The target is a DUF4358 domain-containing protein from Eubacteriales.

Target sequence: MKKIMGFVAALALSAAIFSGCQSSKDITIDVNALADDLKNSIEFVDTLSESKDSAFFDIYEIDDTDIKVKKNYVGSATSEEITVIEAVDQDAAKRVNEAVELHLADYIDQFQDYAPEQVPKLQNPVFMQKGKYVILCVSDDNDTAKETIEKYTNSATTG

Starting nanobody, numbered sequentially along the chain: QVQLVESGGGSVQPGESLRLSCQASGRGFRFFTMAWYRQAPGKQRELVARITKADRTSYGDSAWGRFTISRDNTRNTVYLQMTSLNVEDTAVYYCNGITVNLANRLGLDEYWGRGTQVTVSS

Predicted complex (target, then binder):
Amino acid sequence: MKKIMGFVAALALSAAIFSGCQSSKDITIDVNALADDLKNSIEFVDTLSESKDSAFFDIYEIDDTDIKVKKNYVGSATSEEITVIEAVDQDAAKRVNEAVELHLADYIDQFQDYAPEQVPKLQNPVFMQKGKYVILCVSDDNDTAKETIEKYTNSATTG
Amino acid sequence: QVQLVESGGGSVQPGESLRLSCQASGRGFRFFTMAWYRQAPGKQRELVARITKADRTSYGDSAWGRFTISRDNTRNTVYLQMTSLNVEDTAVYYCNGITVNLANRLGLDEYWGRGTQVTVSS
């Protein structure tokens, strides 16, 4: 039984796993900086433009009271986009994440009929929730997107 | 191209109920946010009720608590159930639909029906 407890000192690794899960809930992300970094680091096919608030809330069906800060860049002729959202709390972030999932499903259906070549990137986006943040990047370059996002999620942004 | 056709309008007495229907032709009804607007003589067109593609509803002040919007995507139809009608509800009722413009995602496509008359008189 001490052999398992000695192997349980490798449970310090398990404690690190605990810290990984908890630390993602406490991070601070500069939403505008991350969105701009994604836009500048990825070679998008389209020119991405910032959406107007009314179009954003209509398309994503997100309650504006759930959002503290957002940045949304969209391609005009492709399915490419950047969406970075700070929700008001984690429960709001869960609702926002669910709304973004529905948005992706709707676009997959719509683009399948309109421009089916745009569908693969919608089916395999970089999409995550980190604490009260929701991050979506639809592009042809998920490696660059992931690397860019890691700069903001693995480094505590302290003021 | 989408066409919206309203039906179910007519004349009723105060306190009665009426159900409006709007049927869409063309593609993509399930992706539309649908709405009912109305315009009384000499007044501006006003929102009555709105339903998103996810069945989330909202209502204008005049409709609150009395009207119900619903949709049936298998029939490409949106409904407005109106109860406790009064004379101020007399108007032309218009069906509206909006969706994202996939050719220019910064824009929306918007469609209007020709309207159906509702008259509430004693």
């Amino acid at each position: 039984m001490k052999k398992i407890m000695g192997f349980v000192a490798a449970l310090a690794l398990s404690a690190a796993i605990f810290s990984g899960c908890q630390s993602s809930k406490d991070i601070t992300i500069d939403v505008n900086a991350l969105a701009d970094d994604l836009k500048n680091s990825i070679e998008f096919v389209d020119t991405l433009s910032e959406s107007k608030d009314s179009a954003f809330f209509d398309i994503y069906e997100i309650d504006d009271t759930d959002i503290k800060v957002k940045k949304n860049y969209v391609g005009s002729a492709t399915s490419e986009e950047i969406t970075v959202i700070e929700a008001v709390d984690q429960d709001a972030a869960k609702r926002v994440n669910e709304a973004v999932e529905l948005h992706l499903a709707d676009y997959i259906d719509q683009f399948q009929d309109y421009a089916p070549e745009q569908v693969p990137k919608l089916q395999n986006p970089v999409f995550m929730q980190k604490g009260k943040y929701v991050i979506l990047c639809v592009s042809d370059d998920n490696d660059t997107a992931k690397e860019t996002i890691e700069k903001y999620t693995n480094s505590a942004t302290t003021g | 191209q989408v066409q919206l056709v309203e039906s179910g309008g007519g004349s009723v007495q105060p306190g009665e109920s009426l159900r409006l229907s709007c049927q869409a032709s063309g593609r993509g009804f399930r992706f539309f946010t649908m709405a009912w607007y109305r315009q009384a003589p000499g007044k501006q067109r006003e929102l009555v009720a709105r339903i998103t593609k996810a069945d989330r509803t909202s209502y204008g002040d005049s409709a609150w608590g009395r009207f119900t919007i619903s949709r049936d995507n298998t029939r490409n139809t949106v409904y407005l159930q109106m109860t406790s009608l009064n004379v101020e509800d007399t108007a032309v009722y218009y069906c509206n639909g909006i969706t994202v413009n996939l050719a220019n995602r910064l824009g929306l496509d918007e469609y209007w029906g020709r309207g159906t008359q509702v008259t509430v008189s004693s």

Every structure and binding outcome here is a computed prediction, and none has been measured in an experiment.

## Tyrosine at position 30

The binder's Arg30, in CDR1, only grazes target Asp109. Does p.Arg30Tyr cost any binding?

Yes, predicted binding falls, and the starting design remains the baseline. The mutant cannot be placed on the target with confidence, so its contacts offer no explanation. Losing a positive charge near an acidic residue may be the cause.

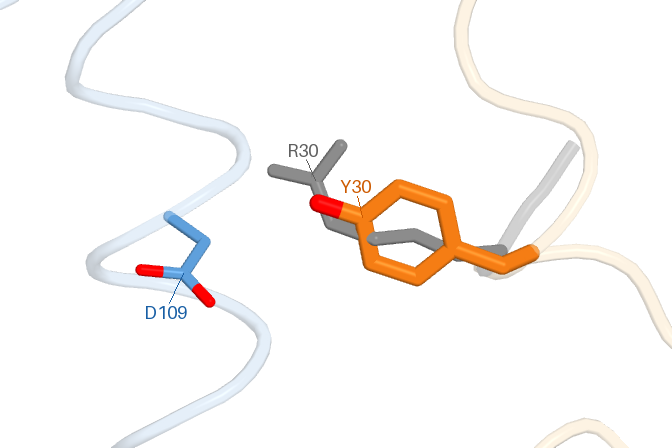
The p.Arg30Tyr edit beside target Asp109, with the old side chain in gray, the new one in orange and the target in blue. Each close-up shows one of several predicted models, with close polar atoms joined by dashes; the text follows the consensus of the predictions, so the two can differ.

## Polar residues in CDR3

The binder's Leu106 rests against target Ser49 and Val74, while Gly107 has no stable partner. Is it fair to say that p.Leu106Gln with p.Gly107Asp outperforms the baseline?

It is: the mutant is predicted to bind better and becomes the baseline. Gln106 lies against target Ser49 and Ser51 and forms a backbone-to-backbone hydrogen bond with target Lys52, whose side chain makes a salt bridge with the binder's Asp107. Nearby, the binder's Asn104 and Arg105 give up backbone bonds to target Ser76. Polar residues seem to suit this loop of the target, though neither edit can be credited alone.

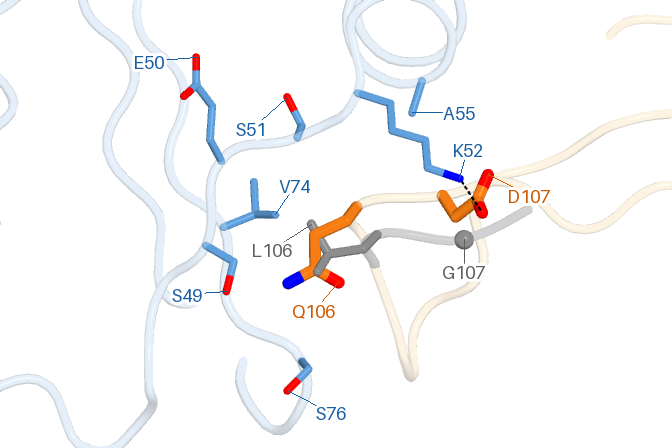
The p.Leu106Gln and p.Gly107Asp edits with target Ser49, Ser51, Lys52 and Val74.

## Positions 56 and 100

In CDR2, the binder's Arg56 hydrogen-bonds to the backbone of target Glu61. In CDR3, Val100 sits against target Ile59 and Tyr107. Do p.Arg56Lys and p.Val100Trp together help or hurt?

They hurt predicted binding badly, and both are dropped. No reliable bound arrangement emerges. Tryptophan may be too large for the space valine fills, but the lysine could also contribute.

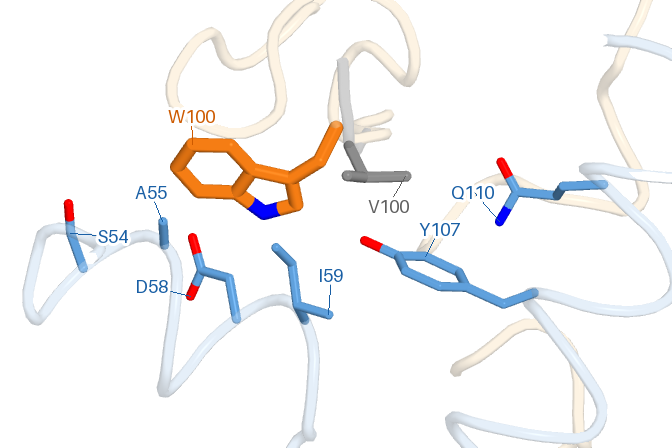
The p.Val100Trp edit with target Asp58, Ile59 and Tyr107.

## Arginine at position 54

The binder's Ala54, in CDR2, hydrogen-bonds to target Glu61 through its own backbone. Is there a binding penalty for p.Ala54Arg?

No, the model shows a gain, and the edit joins the baseline. Arg54 keeps the backbone bond, lies against target Glu61 and Leu102, and forms salt bridges with target Glu61 and Asp106. A long, positive side chain probably suits this site because it reaches acidic groups that alanine cannot.

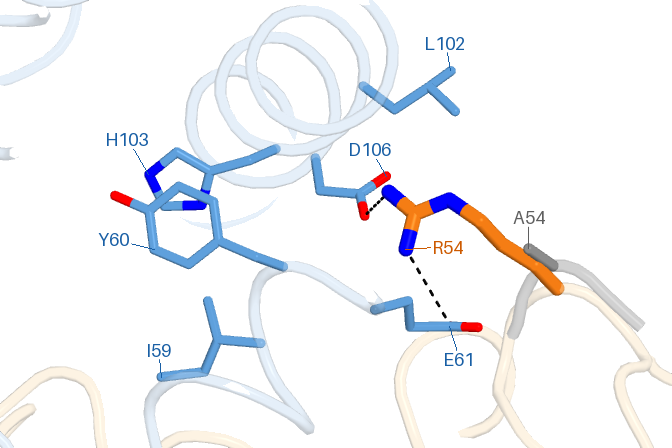
The p.Ala54Arg edit with target Glu61, Leu102 and Asp106.

## Positions 31, 99 and 103

The binder's Phe31, in CDR1, lies on target Asp106, Asp109 and Gln110. In CDR3, Thr99 brushes target Gln110, and Ala103 brushes target Ser76 and Tyr114. Does a mutant with p.Phe31Trp, p.Thr99Ile and p.Ala103Asp beat the baseline?

It does in the prediction, and all three edits carry forward. Trp31 covers the same target residues, while Ile99, now near target Asp58, and Asp103 make only faint contact. The binder's Val100 shifts from target Tyr107 toward Ala55 and Asp58. Its Arg54 trades the backbone bond and salt bridge with target Glu61 for a hydrogen bond to the target's Tyr60 backbone. The broader ring or this resettling may help, but the contacts single out no edit.

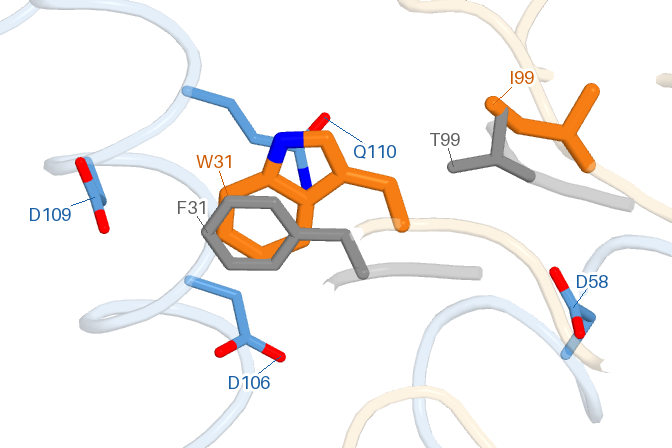
The p.Phe31Trp and p.Thr99Ile edits with target Asp58, Asp106, Asp109 and Gln110.

## Two prolines and a glutamate

The binder's Arg30 now forms a salt bridge with target Asp109, as its Asp107 does with target Lys52. Its Leu102, in CDR3, nestles among target Tyr107, Gln110, Phe111 and Tyr114. What do p.Arg30Pro, p.Leu102Pro and p.Asp107Glu do to binding?

They weaken it severely in the model, so the baseline stands. Pro30 and Glu107 hold no lasting contact, and Pro102 reaches only target Tyr114. New salt bridges from the binder's Arg27 and Arg50 do not compensate. The lost charge pairs, reduced packing and proline's rigid backbone could all matter.

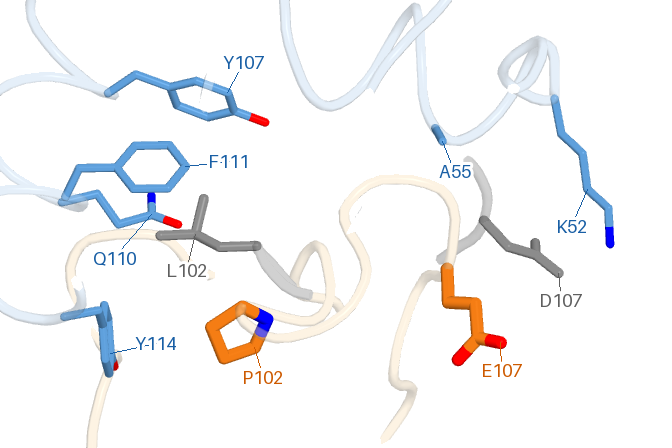
The p.Leu102Pro and p.Asp107Glu edits with target Lys52, Tyr107, Gln110, Phe111 and Tyr114.

## Positions 54 and 102

The binder's Arg54 pairs with target Asp106 and leans on target Glu61, and its Leu102 occupies the largely aromatic patch around target Phe111. Do p.Arg54Asp and p.Leu102Trp give up any binding?

Yes, predicted binding drops steeply, and neither is kept. Asp54 puts a negative charge close to target Glu61 and Asp106, while Trp102 touches only target Gln110 and Phe111. Repulsion and a poor fit are both plausible, and this mutant cannot separate them.

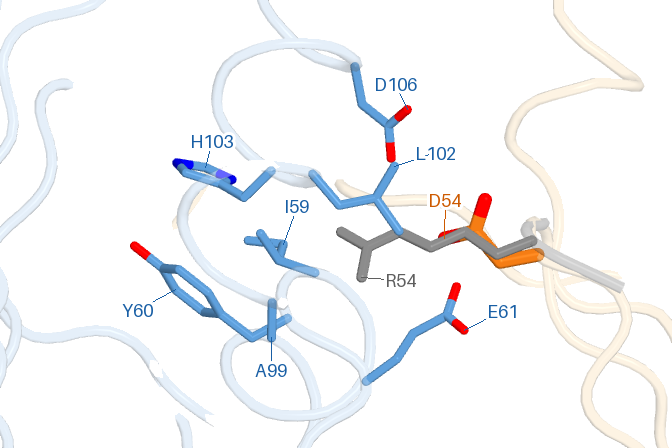
The p.Arg54Asp edit from the double mutant, with target Glu61, Leu102 and Asp106.

## Aspartate at position 54 alone

Besides its salt bridge to target Asp106, the binder's Arg54 bonds to the target's Tyr60 backbone and touches target Glu61 and Leu102. Can p.Arg54Asp by itself be said to outperform the baseline?

No, it is predicted to bind far less well and is discarded. Asp54 makes a backbone hydrogen bond to target Glu61, but its carboxylate again sits near target Glu61 and Asp106. The binder's Lys53 picks up a salt bridge to target Asp106 without rescuing the mutant. This edit alone is enough for a large loss, most likely because repulsion replaces attraction.

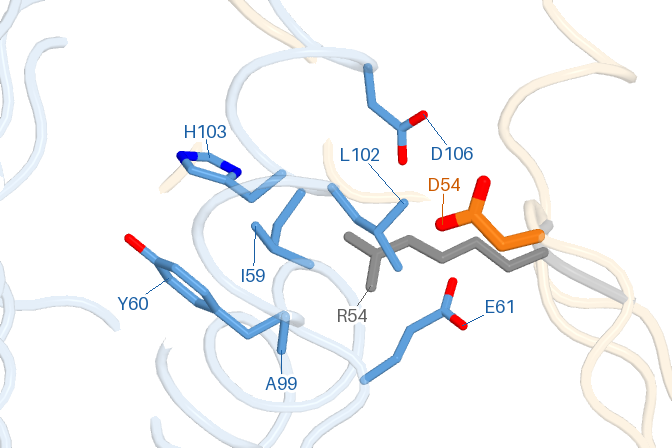
The lone p.Arg54Asp edit with target Tyr60, Glu61 and Asp106.

## Positions 30 and 52

The binder's Arg30 pairs with target Asp109, and its Thr52, in CDR2, touches and hydrogen-bonds to target Glu61. Are p.Arg30Asn and p.Thr52Arg a help or a hindrance?

They hinder predicted binding and are left behind. Asn30 has no steady partner. Arg52 still touches target Glu61 but bonds instead to the backbone of target Phe57 and Asp58, while the binder's Lys53 and Arg54 lose their bonds to the target's backbone. Salt bridges appear elsewhere, yet apparently do not offset the loss at position 30, the rearranged CDR2, or both.

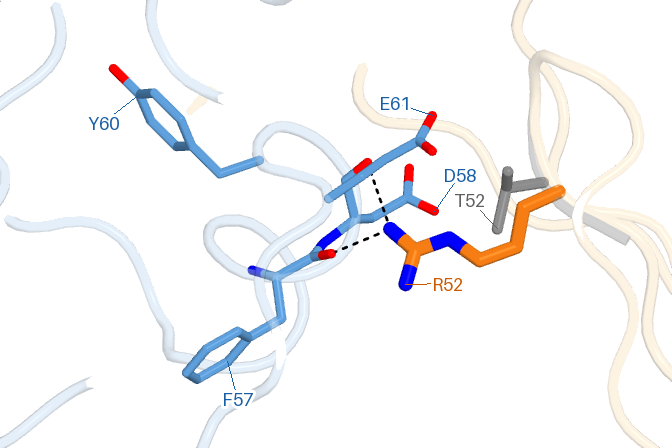
The p.Thr52Arg edit with target Phe57, Asp58 and Glu61.

## Three conservative swaps

The binder's Trp31 covers target Asp106, Asp109 and Gln110, its Arg56 bonds to the target's Glu61 backbone, and its Asp103 skims target Ser76 and Tyr114. Do p.Trp31Tyr, p.Arg56Lys and p.Asp103Glu come at a cost?

Yes, computed binding declines, and the baseline is unchanged. Lys56 and Glu103 reproduce the old contacts, but Tyr31 no longer reaches target Asp106. That hints at a preference for the larger ring, without clearing the other edits.

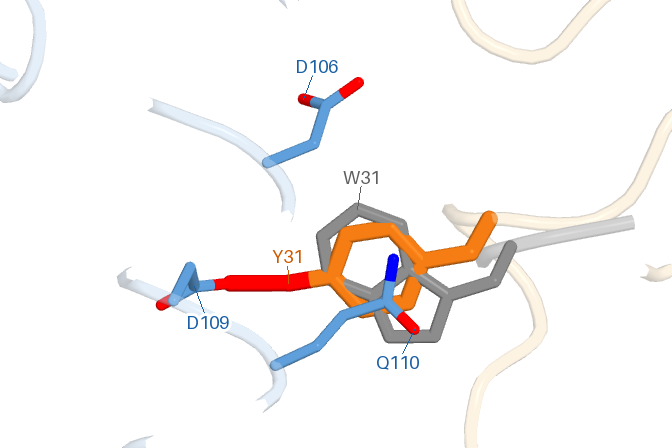
The p.Trp31Tyr edit with target Asp106, Asp109 and Gln110.

## Starting residues at 31, 54 and 103

The binder's Trp31 and Arg54 both contact target Asp106, whereas its Asp103 hardly meets the target. Does reverting them with p.Trp31Phe, p.Arg54Ala and p.Asp103Ala improve on the baseline?

No, the mutant falls far short in the prediction and is set aside. Neither Phe31 nor Ala54 reaches target Asp106, and Ala54 has just a backbone bond to target Glu61. Ala103 stays peripheral. The earlier gain from p.Ala54Arg alone suggests that losing the arginine explains at least part of the drop.

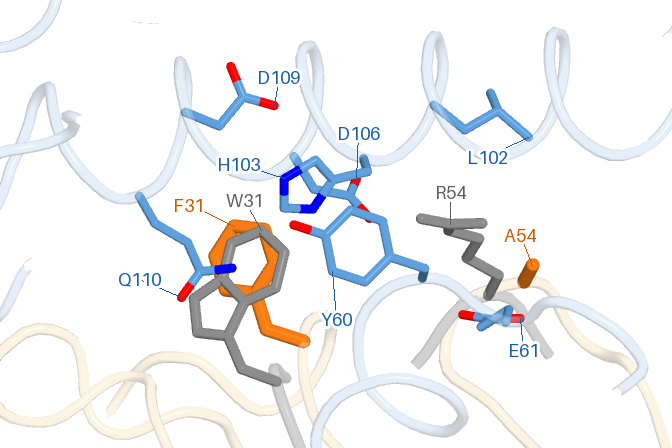
The p.Arg54Ala and p.Trp31Phe edits with target Glu61, Asp106, Asp109 and Gln110.

## Positions 54 and 107

The binder's Arg54 and Asp107 form salt bridges with target Asp106 and Lys52, respectively. Does combining p.Arg54Asn with p.Asp107Trp help or hurt?

It hurts in the model, and neither edit is retained. Asn54 hydrogen-bonds to target Glu61 and Asp106, and Trp107 lies against target Lys52. Both salt bridges are gone, as is the one from the binder's Arg30. Neutral contacts appear to be an incomplete substitute for charge pairing.

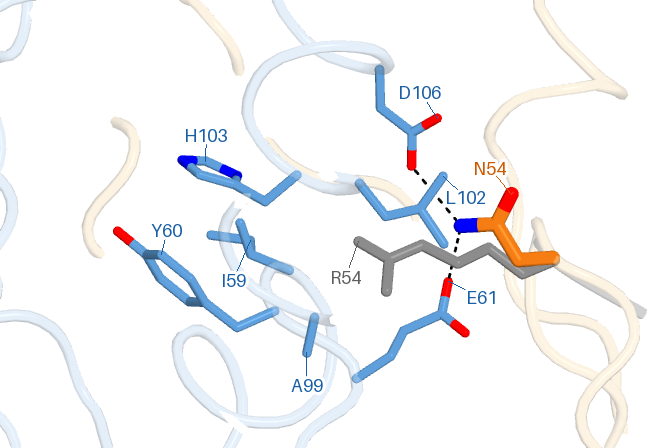
The p.Arg54Asn edit with target Glu61, Leu102 and Asp106.

## Tryptophan at position 102 alone

The binder's Leu102 fits against target Tyr107, Gln110, Phe111 and Tyr114. Is any binding lost with only p.Leu102Trp?

Yes, the predicted loss is large, and leucine stays. Trp102 touches the same target residues, so its own contacts do not explain the result. However, the binder's Val100 leaves target Ala55 and Asp58, and its Arg105 leaves target Val74. The bulky ring may push the rest of CDR3 out of position.

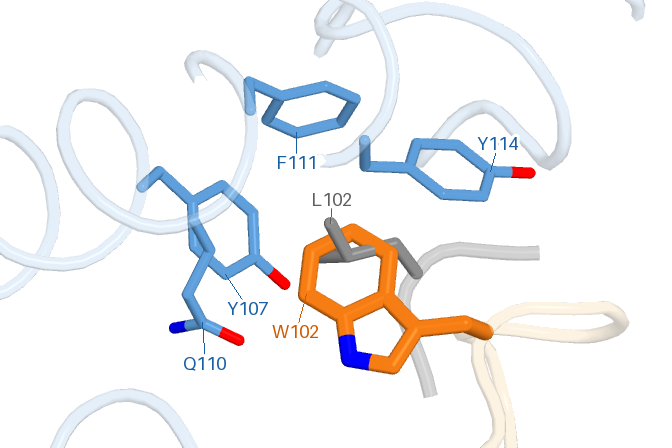
The p.Leu102Trp edit with target Tyr107, Gln110, Phe111 and Tyr114.

## Serine at 33, isoleucine at 108

In CDR1, the binder's Thr33 hydrogen-bonds to target Asp58. In CDR3, Leu108 rests on target Ser54. Would it be accurate to say that p.Thr33Ser with p.Leu108Ile outperforms the baseline?

No, predicted binding is about level, so the baseline is kept. Ser33 preserves the hydrogen bond, and Ile108 touches target Ser54 and Ala55. The swaps are probably tolerated because they retain a hydroxyl and an aliphatic side chain, respectively.

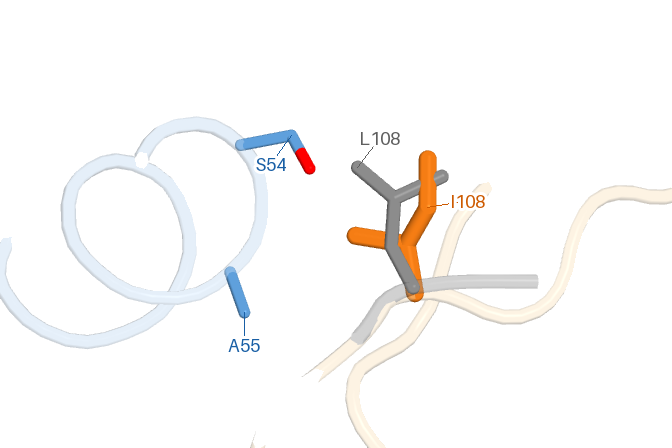
The p.Leu108Ile edit with target Ser54 and Ala55.

## Arginines 30, 54 and 56

The binder's Arg30 and Arg54 pair with target Asp109 and Asp106, and its Arg56 bonds to the target's Glu61 backbone. Which way do p.Arg30Ala, p.Arg54Lys and p.Arg56Ala move binding?

They lower it sharply in the prediction, and none is adopted. Both alanines lose steady contact with the target. Lys54 lies against target Glu61 and Leu102 but forms no salt bridge despite its charge. Arginine's longer reach may matter, although the accompanying edits prevent a verdict on lysine itself.

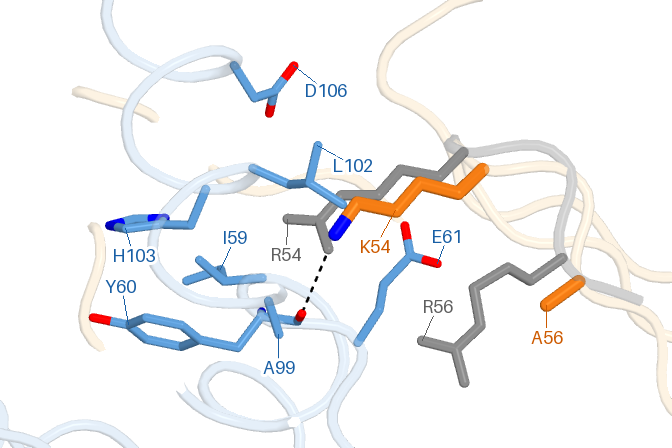
The p.Arg54Lys and p.Arg56Ala edits with target Glu61, Leu102 and Asp106.

## The resulting design

The best design carries p.Phe31Trp, p.Ala54Arg, p.Thr99Ile, p.Ala103Asp, p.Leu106Gln and p.Gly107Asp. It is predicted to bind far better than the starting nanobody, with a confidently modelled interface.

Final sequence: QVQLVESGGGSVQPGESLRLSCQASGRGFRWFTMAWYRQAPGKQRELVARITKRDRTSYGDSAWGRFTISRDNTRNTVYLQMTSLNVEDTAVYYCNGIIVNLDNRQDLDEYWGRGTQVTVSS

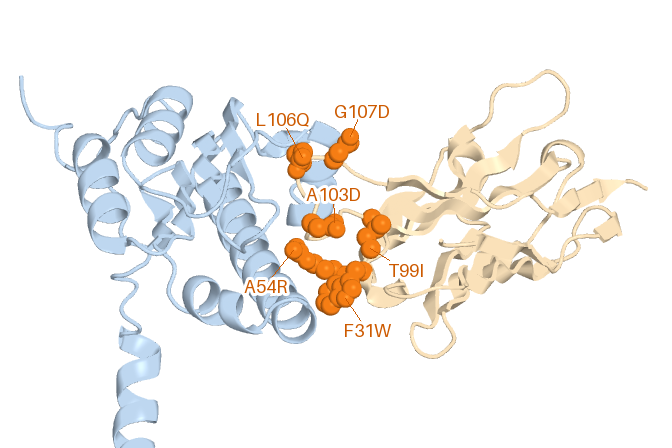
The whole final complex, with the target in pale blue, the binder in pale orange and the side chains that differ from the start as orange spheres.

## What does this target want from a binder?

The predictions favor positive charge facing the target's acidic Glu61, Asp106 and Asp109. The clearest case is the binder's Arg54, supported by Lys53 and Arg30. The binder's Thr52 and Arg56 add hydrogen bonds to target Glu61, a small hydroxyl residue at 33 serves target Asp58, and a broad ring at 31 covers the helix near target Gln110.

In CDR3, they favor moderately sized aliphatic residues: Leu102 against the target's aromatic patch and Val100 against target Ile59. The binder's Arg105, never edited, bonds to the backbone of target Gly75, Thr78 and Glu80. Gln106 and Asp107, favored as a pair, engage target Lys52.

The predictions argue most directly against aspartate at binder position 54, tryptophan at 102 and tyrosine at 30. Tryptophan at 100, arginine at 52 and the prolines are also suspect, but appear only alongside other edits.